A surface that mixes positive charge with exposed hydrophobic groups poses a double problem: a binder has to cover the greasy parts without stranding the charged ones away from water. The target here, a molybdate transport system regulatory protein from Flammeovirgaceae, or possibly one domain of it, offers such a site, with arginines and lysines set among aromatic and aliphatic side chains.

Target sequence: MRKIKGRFWIEENGQTLLGEGRVRLLEALLECGSISASAKKLGISYRKAWRLIDELNKAAGEGVVLKSSGGKGGGGTVVTEKGTKLIKEYRELQVRFYNFLDGELANIEENLKS

Starting design, a 91-residue minibinder: NLYDELSEEEKEEIKKEVEEEKESEGLKEFVERMFEDFESSAEELPSTEEMLESFEKIIEELLEQGVIDKAEALKLYAYSESKDDDDDDFQ

All structures and effects described here come from computer prediction, and none has been confirmed by experiment.

In the starting model, the binder's second and third helices and the loop between them lie against target Ile35, Tyr46, Trp50 and Lys67. Its aspartate-rich tail reaches target Arg24, Lys48 and Arg51. Each round makes one swap in the best design so far, called the reference, and compares the result with it.

The first round, S80M, is predicted to improve binding. Ser80, in the binder's fourth helix, only grazes target Ser45 and Arg47, whereas Met80 forms a backbone hydrogen bond to Arg47. Binder Phe35 gains contact with target Arg47 and Trp50, and binder Asp88 pairs with target Arg51, though some links disappear, including the salt bridge from binder Glu81 to Arg47. Since serine has the same backbone groups, methionine probably acts indirectly, perhaps by favoring the helix and shifting the fit. This design becomes the reference.

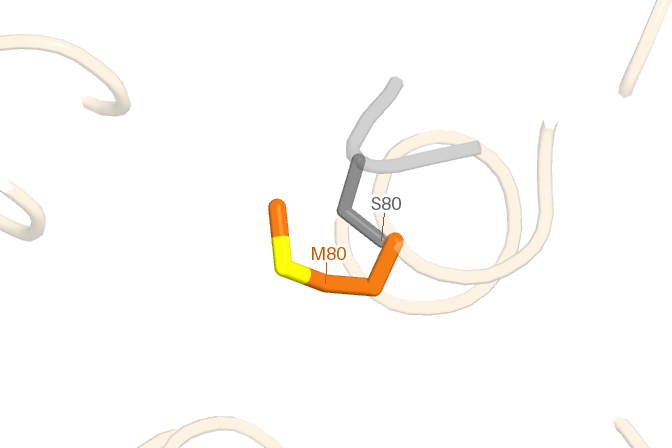
S80M, with the old binder laid onto the new pose, the old side chain gray and the new one orange; target residues, blue in these close-ups, are too distant to be drawn here. Only one of the repeated predictions is pictured each time, with dashes for its possible hydrogen bonds; a bond that most other predictions lack is treated as absent in the text.

Next door, E81A is expected to leave affinity about the same. Glu81 now only brushes target Arg47, and alanine does likewise. With the salt bridge already gone, the carboxylate seems to have little to contribute. The reference keeps its glutamate.

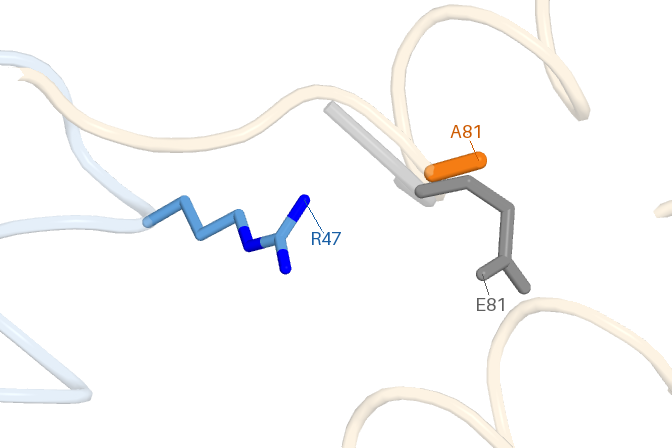
E81A beside target Arg47.

L52K, in the third helix, is predicted to impair binding severely. Neither leucine nor lysine holds a consistent target contact in this comparison, yet binder Phe35 and Phe38 both lose target Trp50, while new hydrogen bonds form to target Ser36 and Tyr46. Leu52 may help hold the binder's helices together, in which case a charge here would disturb the face they present. Leucine stays.

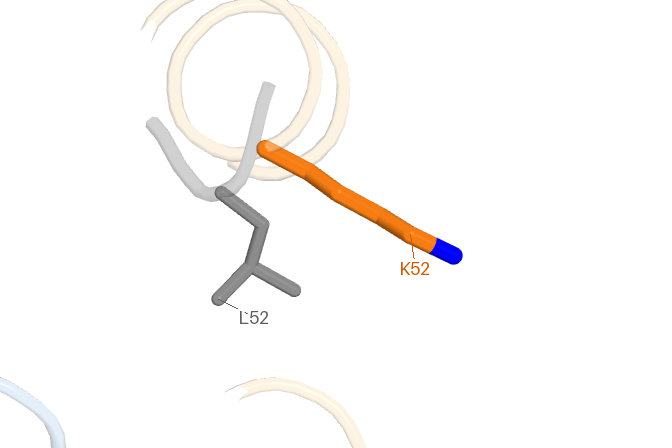
L52K, with no target residue near enough to be drawn.

With L45V, affinity is expected to fall. Leu45, in the loop after the second helix, nestles against target Trp50, Val65, Leu66 and Lys67. The shorter valine keeps the strand residues but misses Trp50, and binder Phe38 and Pro46 lose that ring too. Leucine's reach and shape appear to suit the gap between the target's helix and strand, and the swap is dropped.

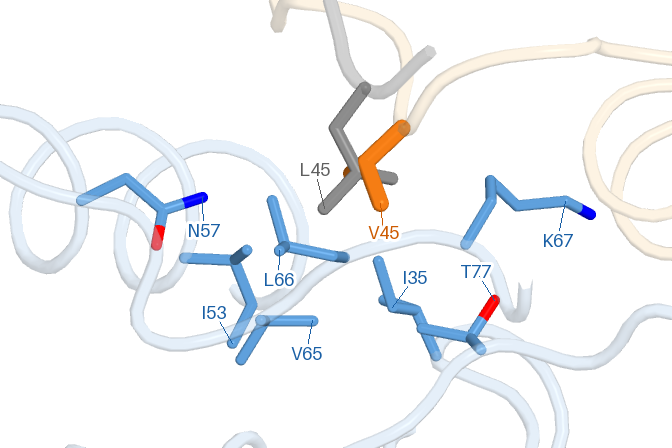
L45V among target Ile35, Ile53, Asn57, Val65, Leu66, Lys67 and Thr77.

In the tail, F90P is predicted to weaken binding. Phe90 lies against target Gly21, Arg24, Leu42, Ile44 and Leu52, and its backbone hydrogen-bonds to Arg24. Proline ends up by target Trp9 and Thr16 instead, while binder Asp85 and Asp88 lose salt bridges to target Lys48 and Arg22, respectively. The aromatic ring may be an anchor that positions the whole acidic stretch, so it is retained.

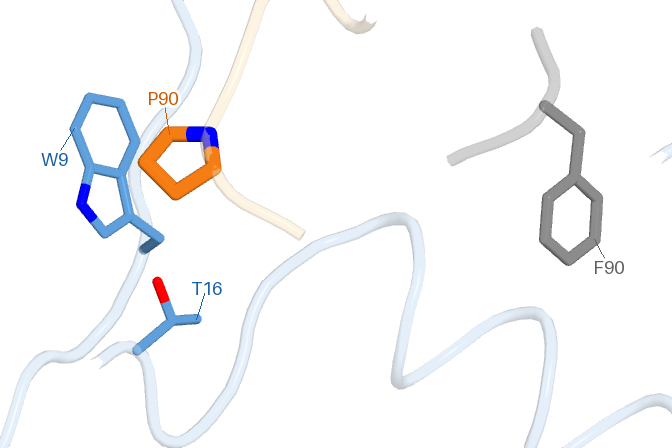
F90P with target Trp9 and Thr16, the old binder laid onto the new pose.

F90M is also expected to reduce affinity. Methionine gives up the phenylalanine's patch and merely skims target Arg7, and the same salt bridges vanish. Because methionine is hydrophobic and lacks proline's backbone restriction, the two rounds together suggest that the patch needs a broad, flat ring more than simple greasiness. Phe90 remains.

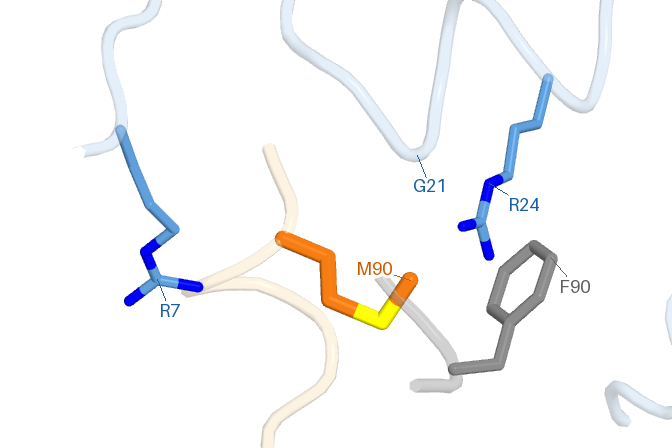
F90M with target Arg7, Gly21 and Arg24, the old binder laid onto the new pose.

E81Q makes no appreciable difference to predicted binding. Glutamine keeps the glutamate's size, drops its charge and has the same marginal contact with target Arg47. As with alanine, being near an arginine does not seem enough to make an acid useful. The reference is unchanged.

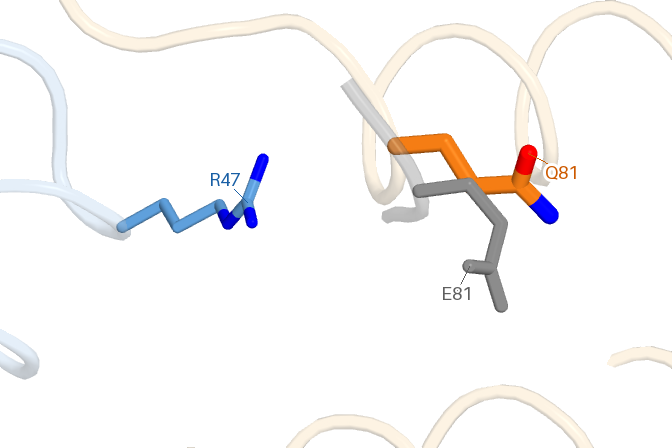
E81Q beside target Arg47.

The swap A42I is expected to enhance affinity. Ala42, in the same loop as Leu45, hardly reaches target Lys67, but isoleucine rests against both Lys67 and Trp50. A lysine's long stem is nonpolar, so the added carbons plausibly fill space between that stem and the tryptophan ring. Binder Phe35 meanwhile trades target Arg47 and Trp50 for Ser36. The new reference carries both S80M and A42I.

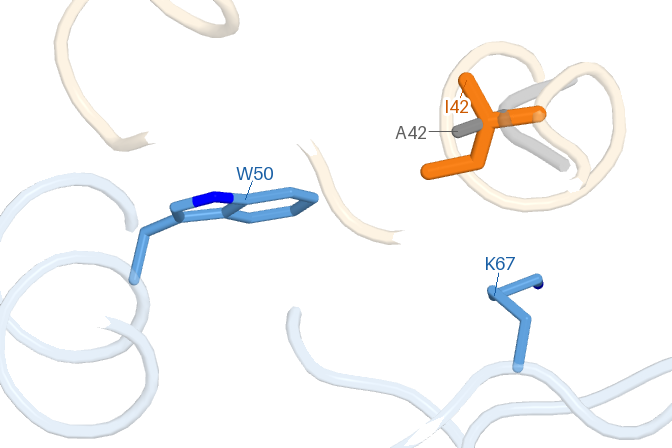
A42I with target Trp50 and Lys67.

Predicted binding suffers with S47K. Ser47, just before the third helix, lightly touches target Trp50 and Asp54, and lysine forms no salt bridge with that aspartate. Binder Pro46 loses its backbone hydrogen bond to Trp50, and some tail contacts go too. Serine often caps the start of a helix, so replacing it may unsettle the neighboring loop. The swap is discarded.

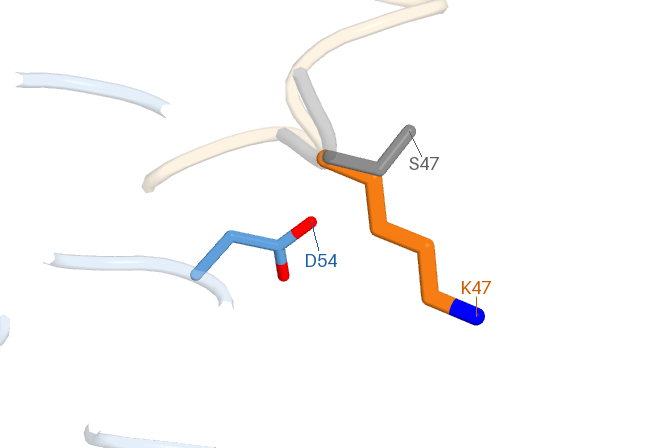
S47K near target Asp54.

S40N, in the second helix, leaves expected affinity essentially level. Serine has a glancing contact with target Lys67, and asparagine has one with target Gly75. Both small polar residues seem to sit at the rim of the interface, and Ser40 is kept.

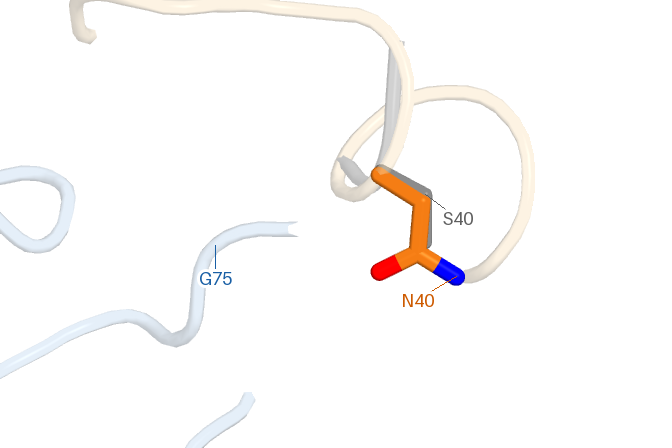
S40N near target Gly75.

For P46D, the prediction is impaired binding. Pro46 leans on target Trp50 and hydrogen-bonds to it through the backbone; aspartate does neither and only just meets target Asp54. Binder Phe38 moves from Trp50 to Tyr46, Ile42 loses target Lys67, and binder Glu49 comes close to the like-charged Asp54. Proline likely supplies both a nonpolar surface and loop stiffness, and it stays.

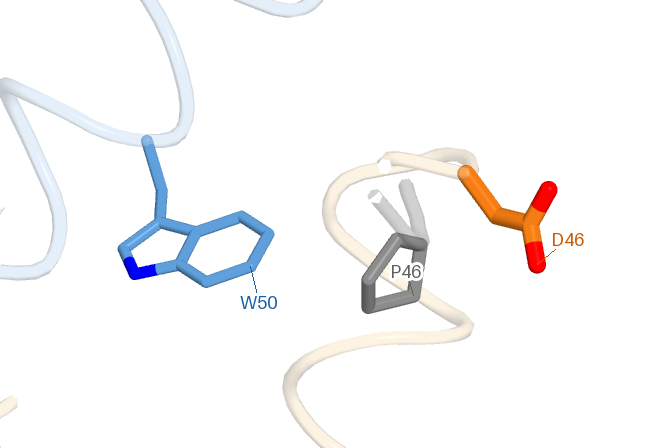
P46D beside target Trp50.

K83N is predicted to be roughly neutral for binding. Both residues, early in the tail, hydrogen-bond to target Ser45 through their backbone, which would explain why the side chain matters little. Binder Asp84 gains contact with target Arg47 to no evident benefit, and the reference stands.

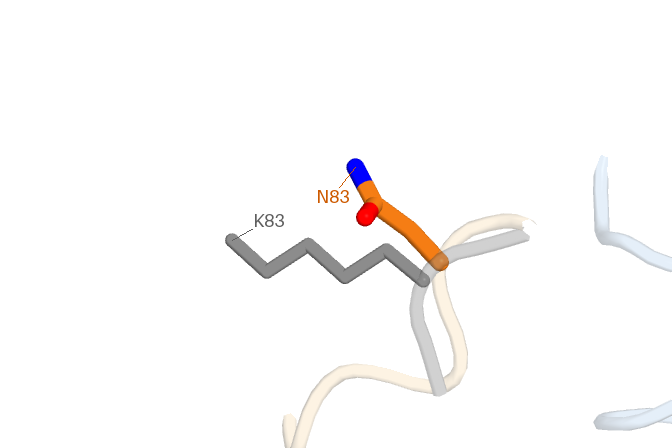
K83N, with no target residue near enough to be drawn.

Expected affinity also holds steady with E32F. Glu32, in the second helix, forms a salt bridge with target Lys40, whereas phenylalanine spreads over target Ser36, Ala37 and Lys40. Binder Lys28 also ceases to crowd the like-charged Lys40. These gains may simply offset the lost ion pair, and the swap is not adopted.

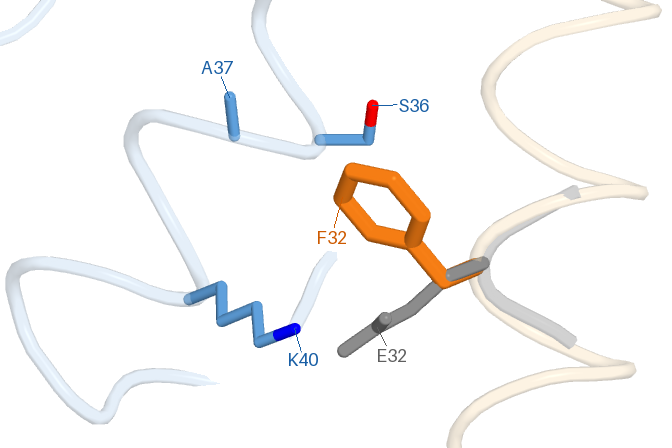
E32F with target Ser36, Ala37 and Lys40.

I42Y is expected to lower affinity. Tyrosine keeps the isoleucine's contact with target Trp50 but loses Lys67. Binder Phe38 comes off Trp50, and binder Phe35 and Glu36 come off target Ser36. Taken with the alanine result, this suggests a space suited to a medium aliphatic group, where a large ring displaces the adjacent helix. Ile42 is retained.

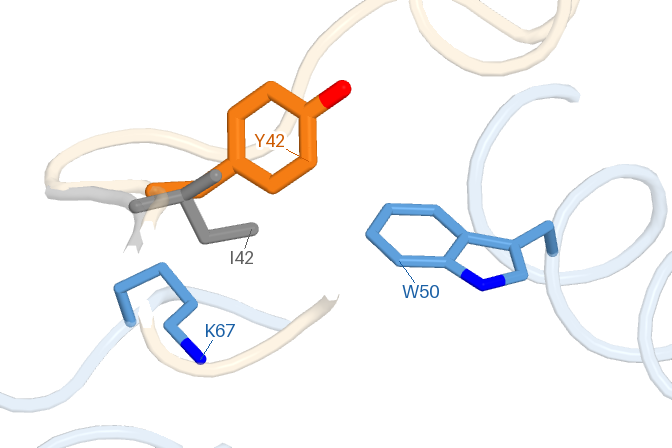
I42Y with target Trp50 and Lys67.

E36Q produces little change in predicted binding. Glu36, in the second helix, hydrogen-bonds to target Ser34 and touches Ser36, while glutamine makes no lasting contact. Binder Asp88 also loses its salt bridge to target Lys48. These polar links may be worth little because water can replace them. The reference carries on unaltered.

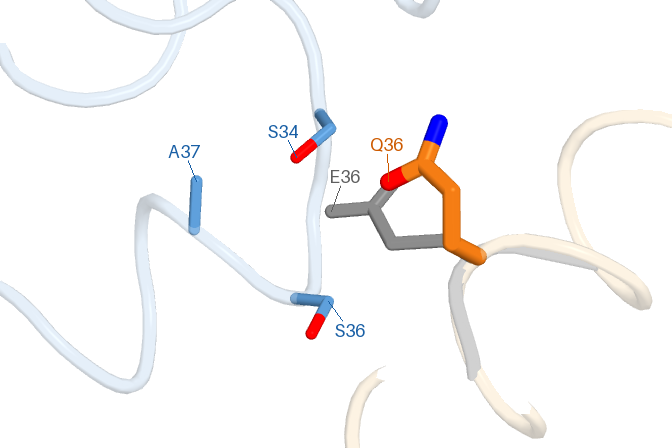
E36Q with target Ser34, Ser36 and Ala37.

L45W is predicted to impair binding. Tryptophan keeps the leucine's contacts with target Trp50, Val65 and Lys67, gives up Leu66, and adds Ile35, Ile53 and Thr77. The Asp88 salt bridge to target Lys48 goes, but that also happens harmlessly with E36Q, so the contacts do not explain the result well. The bulky ring may touch more while fitting less comfortably. Leucine is kept.

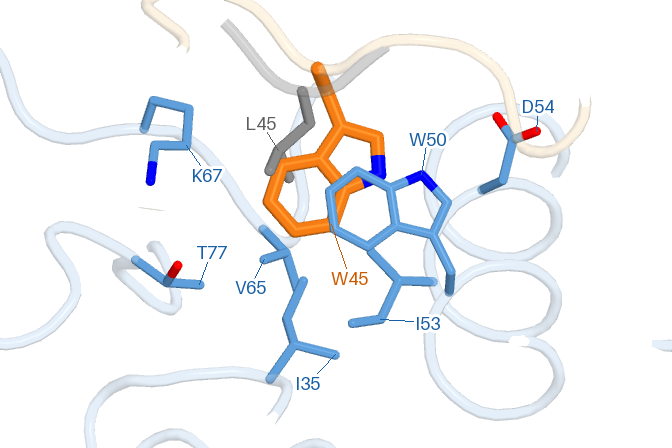
L45W among target Ile35, Trp50, Ile53, Asp54, Val65, Lys67 and Thr77.

The best design overall combines S80M and A42I. Its interface is modelled with confidence, and it is predicted to bind far better than the starting design.

Final sequence: NLYDELSEEEKEEIKKEVEEEKESEGLKEFVERMFEDFESSIEELPSTEEMLESFEKIIEELLEQGVIDKAEALKLYAYMESKDDDDDDFQ

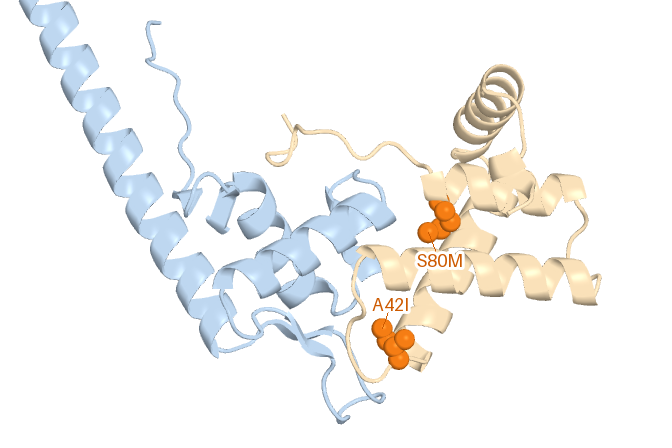
The final complex, with the target pale blue, the binder pale orange and the side chains that differ from the start as orange spheres.

The predictions favor a binder that closely fits target Trp50 and the strand from Val65 to Lys67. That means isoleucine at binder position 42 over alanine or tyrosine, leucine at 45 over valine or tryptophan, and proline at 46 over aspartate. They also favor the aromatic Phe90 in the patch by target Leu42, Ile44 and Leu52, with the tail's aspartates facing the nearby basic residues. Met80, Ser47 and Leu52 of the binder are preferred too, apparently as structural supports. Binder Phe35, Phe38, Glu39, Thr48 and Met51 contribute further contacts, but they, like the aspartates, are never swapped, so their individual worth is unknown.

Binder positions 32, 36, 40, 81 and 83 tolerate the swaps tried without a predicted gain. What the predictions discourage is lysine at 47 or 52, loss of the ring at 90, and any side chain too small, too bulky or too charged for the loop that covers target Trp50.